Interviewer: The target is an archaeal Mth938-like domain-containing protein. Where is the site?

Designer: It spans strand and loop residues, mixing hydrophobic patches, charged side chains and exposed backbone. Every structure and outcome here comes from computation, with nothing measured in a lab.

Interviewer: The target sequence is MEVEHYSFGRIRIGGRDYTSDVIVGPDFLKPNWWRKEGHRVFLEDIEEVFDLRPEVVVFGTGASGRVVVDDAVIEKLRNLGAEVIVERTDEAVKRYNKLLKAGRRVVLAAHLTC

The starting minibinder, 64 residues long, is SAYEREIEQELFEILREQYGDDARAFRRWFERMFAEADEEDKRMFRRAYRSVIARWRRDQRLRQ

The predicted pose of the binder on its target:
Amino acid sequence: MEVEHYSFGRIRIGGRDYTSDVIVGPDFLKPNWWRKEGHRVFLEDIEEVFDLRPEVVVFGTGASGRVVVDDAVIEKLRNLGAEVIVERTDEAVKRYNKLLKAGRRVVLAAHLTC
Amino acid sequence: SAYEREIEQELFEILREQYGDDARAFRRWFERMFAEADEEDKRMFRRAYRSVIARWRRDQRLRQ
């Protein structure tokens, strides 16, 4: 599923706007992605992605880059064979759409605000 | 600033389009989404929030 638009606090996917964080893939969308800590990603926050076996996981760290992805998350994803990319959300959306259009199994986990 | 103005516009659209002019639900959303911002960002977001609410109140009066 392509990201049609992103701006501070809002993301459009499938013709619909979401105002809370999301995880999105080619045929997968989790709206209302909540984390144990608002600016960190721990293993328990991302468990659904492990079974999807993505080739690439892109983390959008917010407009100000405040989100920190725990090293354990990165290590586990890499051990499952995924490339891990961590960028501010505006760049993460562009990279996700590019990889998606290239036919890659890519997942975006996006923080929408700061 | 231009950045603050962009955020004001985005917040106003969220109030109107996502919360249907339910200012109480919008406030709860705002507080949840920005609870972990640093203090400088919080001051800017609070200014933007107040501006959005003032605009919304003016628009409500004009619609009566």
């Amino acid at each position: 599923m392509e990201v049609e638009h992103y701006s501070f606090g809002r993301i459009r996917i499938g013709g619909r706007d979401y105002t809370s964080d999301v995880i999105v893939g080619p045929d997968f969308l989790k709206p209302n992605w909540w984390r144990k800590e608002g600016h960190r990603v721990f293993l328990e926050d991302i468990e659904e992605v492990f079974d999807l076996r993505p080739e690439v996981v892109v983390f959008g760290t917010g407009a100000s880059g405040r989100v920190v992805v725990d090293d354990a998350v990165i290590e586990k994803l890499r051990n499952l064979g995924a490339e891990v990319i961590v960028e501010r959300t505006d760049e993460a959306v562009k990279r996700y759409n590019k990889l998606l259009k290239a036919g890659r199994r890519v997942v975006l986990a996006a923080h929408l605000t700061c | 600033s231009a950045y603050e103005r962009e955020i004001e516009q985005e917040l106003f659209e969220i109030l109107r389009e996502q919360y249907g002019d339910d200012a109480r639900a919008f406030r709860r959303w705002f507080e949840r989404m920005f609870a972990e911002a640093d203090e400088e960002d919080k001051r800017m977001f609070r200014r933007a929030y107040r501006s959005v609410i003032a605009r919304w109140r003016r628009d409500q009066r004009l619609r009566q």

What does the binder mutation R32Q do?

Designer: The calculation disfavors it. R32, in helix 2, rests against target W34, and with glutamine there is no reliable pose. Arginine may suit that aromatic surface better.

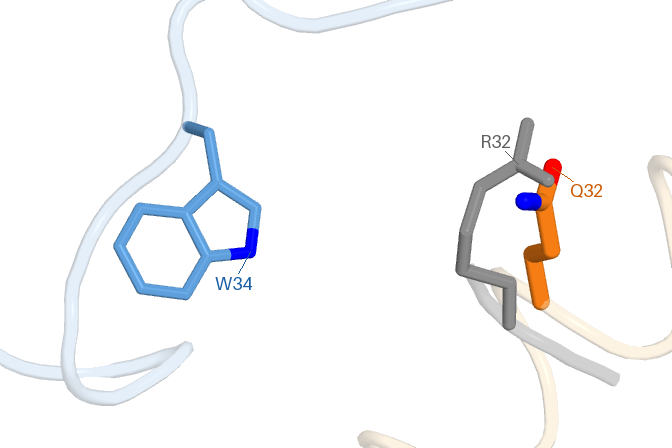
R32Q is shown near target W34, with the old side chain gray, the new one orange and target residues blue. These views use one predicted model apiece and draw its polar contacts as dashes; the discussion ignores those that don't recur across predictions.

Interviewer: And E36H, in the same helix?

Designer: The modelled interface deteriorates. E36 hydrogen-bonds to the backbone of target G38 and H39, while the variant cannot be placed confidently. Histidine is probably a poor substitute for a carboxylate at this loop.

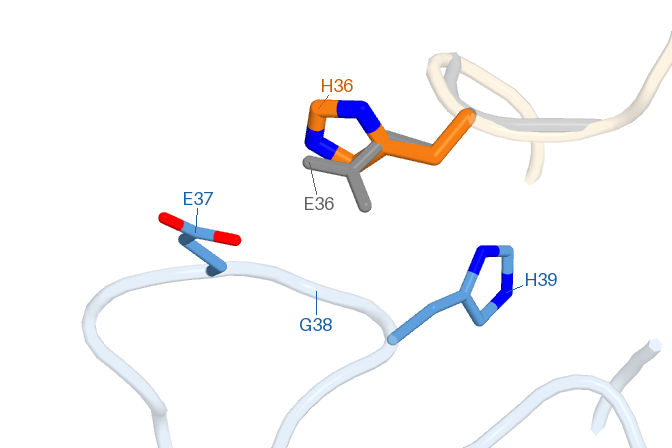
E36H is overlaid on the earlier pose, near target E37, G38 and H39.

Interviewer: What about I14R, in helix 1?

Designer: It is disfavored. I14 packs against target T19, and arginine leaves the pose uncertain. A long, charged side chain may fit this spot badly.

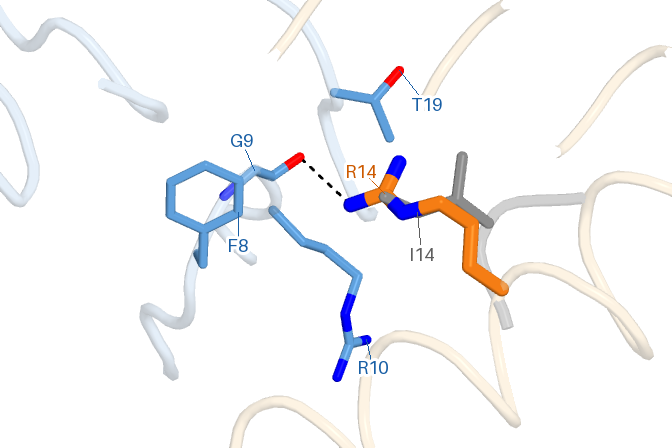
I14R appears with target F8, G9, R10 and T19.

Interviewer: How does R32V fare?

Designer: The calculation disfavors it too, and no dependable pose emerges. Neither replacement keeps arginine's reach or charge, either of which might help against target W34.

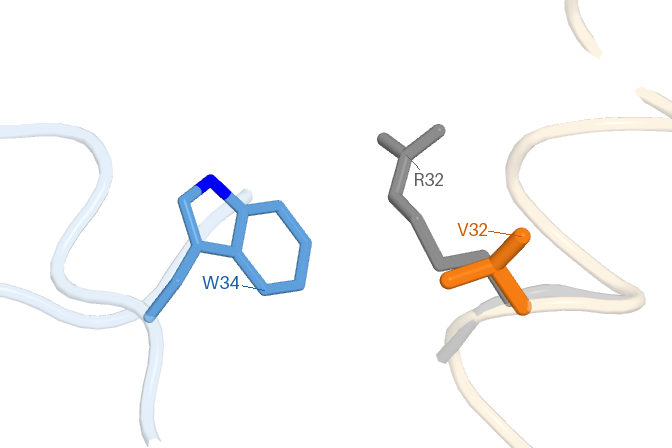
R32V is overlaid on the earlier pose, beside target W34.

Interviewer: And E10T, in helix 1?

Designer: The modelled interface deteriorates, so the start remains the running best. E10 has a hydrogen bond to target S7 and a salt bridge to target R10. With threonine the placement is unclear, so lost bonds cannot be separated from threonine's own drawbacks, such as its poor fit in helices.

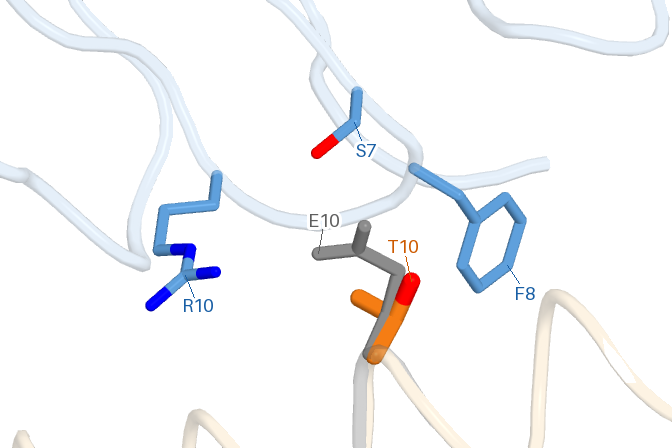
E10T is overlaid on the earlier pose, near target S7, F8 and R10.

Interviewer: What does Y3F do, early in helix 1?

Designer: It is favored and becomes the running best. Y3 only grazes target F8 and A63, and phenylalanine, lacking the hydroxyl, makes no consistent contact. Binder R32 also loses its packing against target W34, so that contact seems dispensable. These changes don't explain the gain.

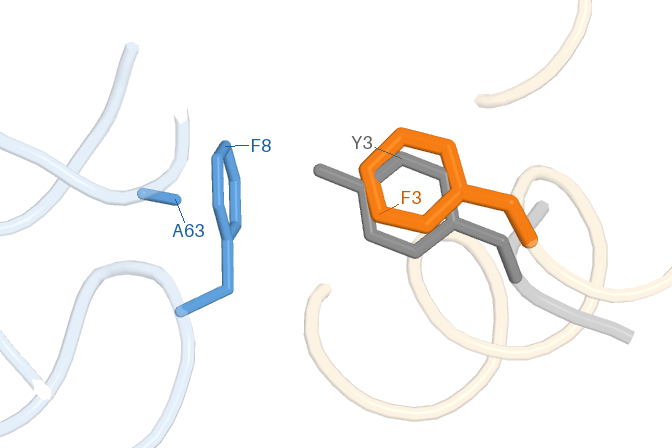
Y3F appears with target F8 and A63.

Interviewer: And Q18V, at the other end of that helix?

Designer: The modelled interface improves greatly, and this variant takes over as the running best. Q18 lies against target R10, D17 and T19, whereas valine touches just T19. A compact, nonpolar side chain may suit threonine's methyl group better than a flexible amide does.

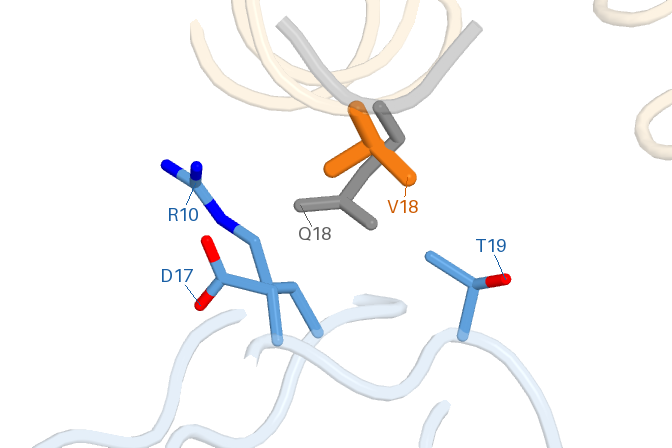
Q18V is shown with target R10, D17 and T19.

Interviewer: What happens with I14Q?

Designer: The calculation disfavors it. In the running best, I14 sits against target G9 and R10. Glutamine keeps the R10 contact and hydrogen-bonds to the backbone of target F8 and G9, but those bonds may not repay the cost of burying a polar group. Together with I14R, this suggests a hydrophobic preference.

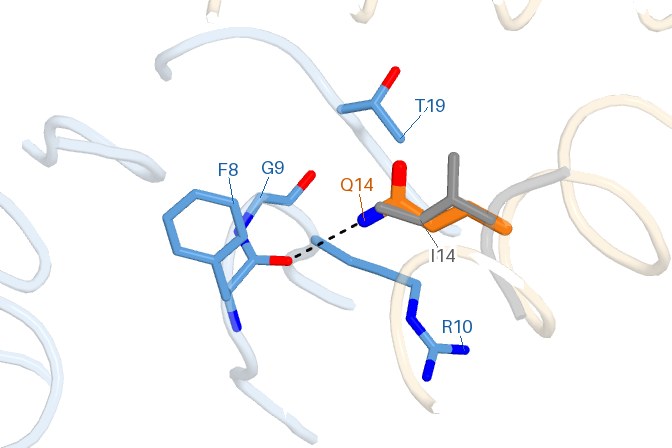
I14Q appears with target F8, G9, R10 and T19.

Interviewer: And W29Q, in helix 2?

Designer: The modelled interface deteriorates sharply. Like tryptophan, glutamine touches target T19 and hydrogen-bonds to its backbone. It even adds a bond to target S20, although binder E10 stops packing against target S7. The large ring probably supplies bulk and rigidity that hydrogen bonds cannot replace.

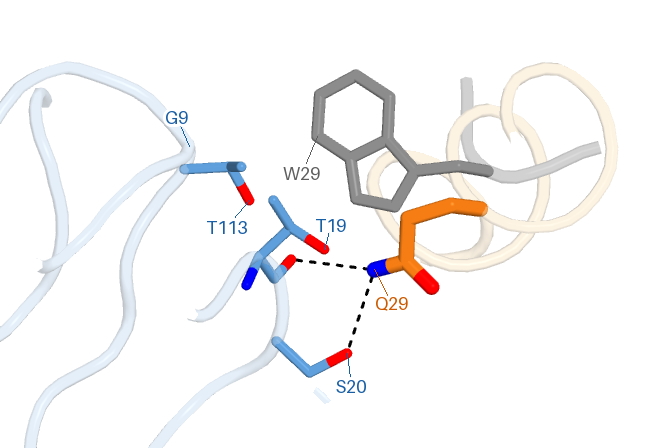
W29Q is shown with target G9, T19, S20 and T113.

Interviewer: How does E10A compare?

Designer: It is favored, giving a new running best. Alanine gives up glutamate's hydrogen bond and packing with target S7 but still touches target F8, and binder V18 gains contact with target R10. Alanine suits helices better than threonine, which could explain the contrast with E10T, though that mutation belongs to a different background.

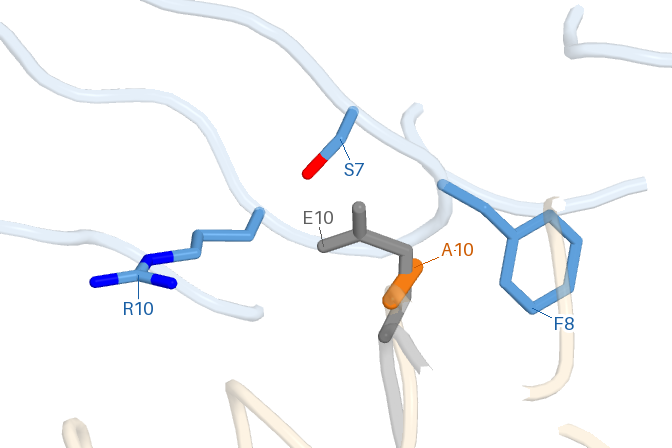
E10A appears with target S7, F8 and R10.

Interviewer: What about D38P, in the loop before helix 3?

Designer: The result is about level, so D38 stays. Proline trades a salt bridge with target R66 for packing against target H39, R66 and C114. Binder E40 gains its own bridge to R66, perhaps compensating.

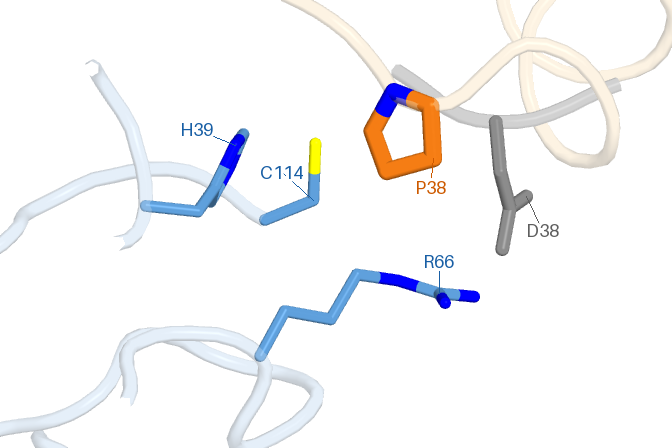
D38P is shown with target H39, R66 and C114.

Interviewer: And E13N, in helix 1?

Designer: The calculation is largely indifferent, and E13 is kept. Its salt bridge with target R10 gives way to a glancing contact, suggesting that this bridge adds little.

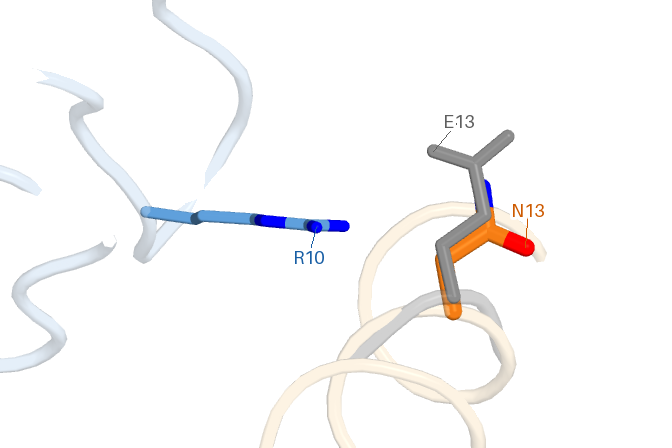
E13N appears beside target R10.

Interviewer: What does F45L do, in helix 3?

Designer: The modelled interface improves, making this the running best. Both side chains nestle against target F8 and C114. With leucine, binder D38 gains a hydrogen bond to target H39, and binder E40 gains packing and a salt bridge with target R66. The smaller hydrophobe may let this region settle more snugly.

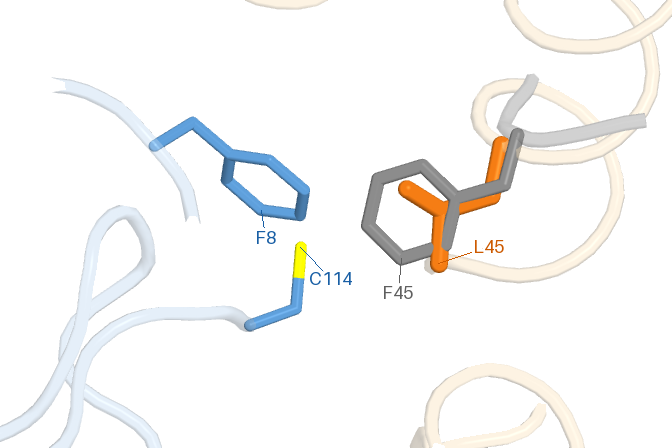
F45L is shown with target F8 and C114.

Interviewer: And D41W, in the same helix?

Designer: It is strongly disfavored. D41 forms a salt bridge with target R66 and touches target C114. The variant adopts a different pose, with tryptophan hydrogen-bonding to the backbone of target F8 and leaning on target R10. Lost charge, added bulk or both probably upset the original arrangement.

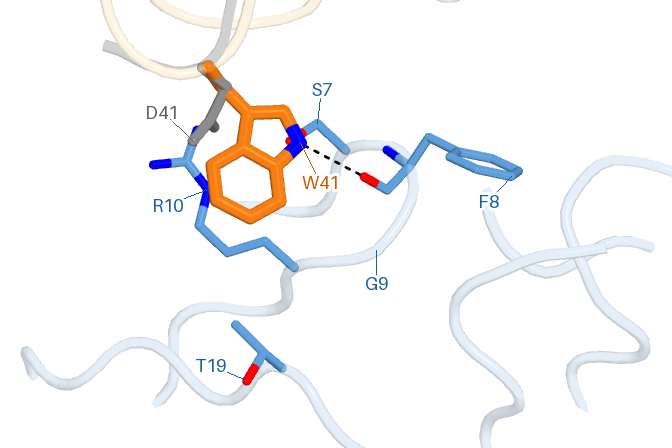
D41W appears with target S7, F8, G9, R10 and T19, with the old binder overlaid on the new pose.

Interviewer: How does F3L fare?

Designer: The modelled interface holds about steady, and F3 stays. Phenylalanine rests on target A63, while leucine merely brushes A63 and S64. Binder E17 and V18 also stop packing against target R10, apparently at little cost.

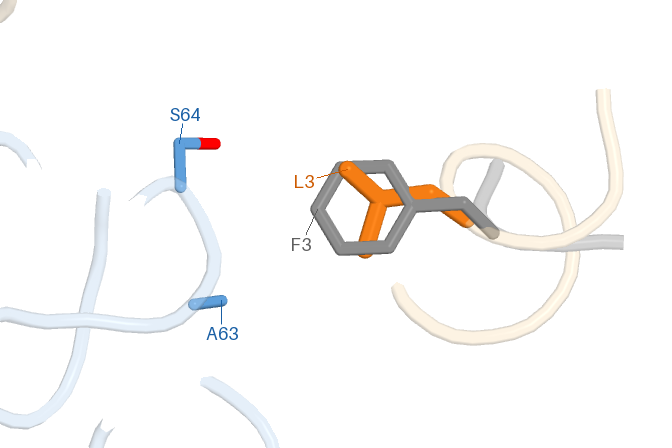
F3L is shown with target A63 and S64.

Interviewer: And L11M, in helix 1?

Designer: It is neither favored nor disfavored, so L11 remains. Both residues contact target F8, though binder W29 loses touch with target G9. Either hydrophobic side chain seems adequate.

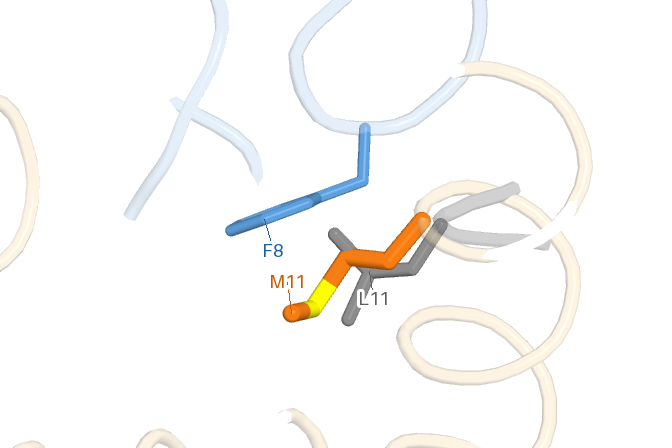
L11M appears beside target F8.

Interviewer: Which design comes out best overall?

Designer: The one carrying Y3F+E10A+Q18V+F45L. The calculation strongly favors it over the start, and its interface is confidently predicted.

Its sequence is SAFEREIEQALFEILREVYGDDARAFRRWFERMFAEADEEDKRMLRRAYRSVIARWRRDQRLRQ

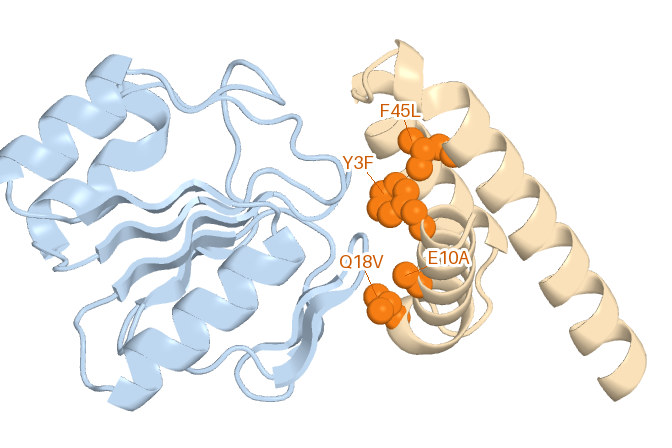
The whole final complex shows the target in pale blue, the binder in pale orange and side chains that differ from the start as orange spheres.

Interviewer: So what does this target want from a binder?

Designer: The predictions favor hydrophobic cover for target F8, supplied by binder I7, A10, L11, M33 and L45. Alanine is preferred to glutamate at position 10, and leucine to phenylalanine at 45. Along target G9, R10 and T19, they favor nonpolar I14 and V18 on the binder, together with the large ring of W29.

Target R66 is met by the binder's acidic D38, E40 and D41, with aspartate worth keeping at 41. Binder positions 3, 11, 13 and 38 each tolerate the alternative in F3L, L11M, E13N and D38P. The predictions argue against polar or charged residues at 14, glutamine in place of the ring at 29 and a bulky aromatic at 41. At 14 and 29, extra hydrogen bonds do not appear to make up for well-fitted hydrophobic side chains.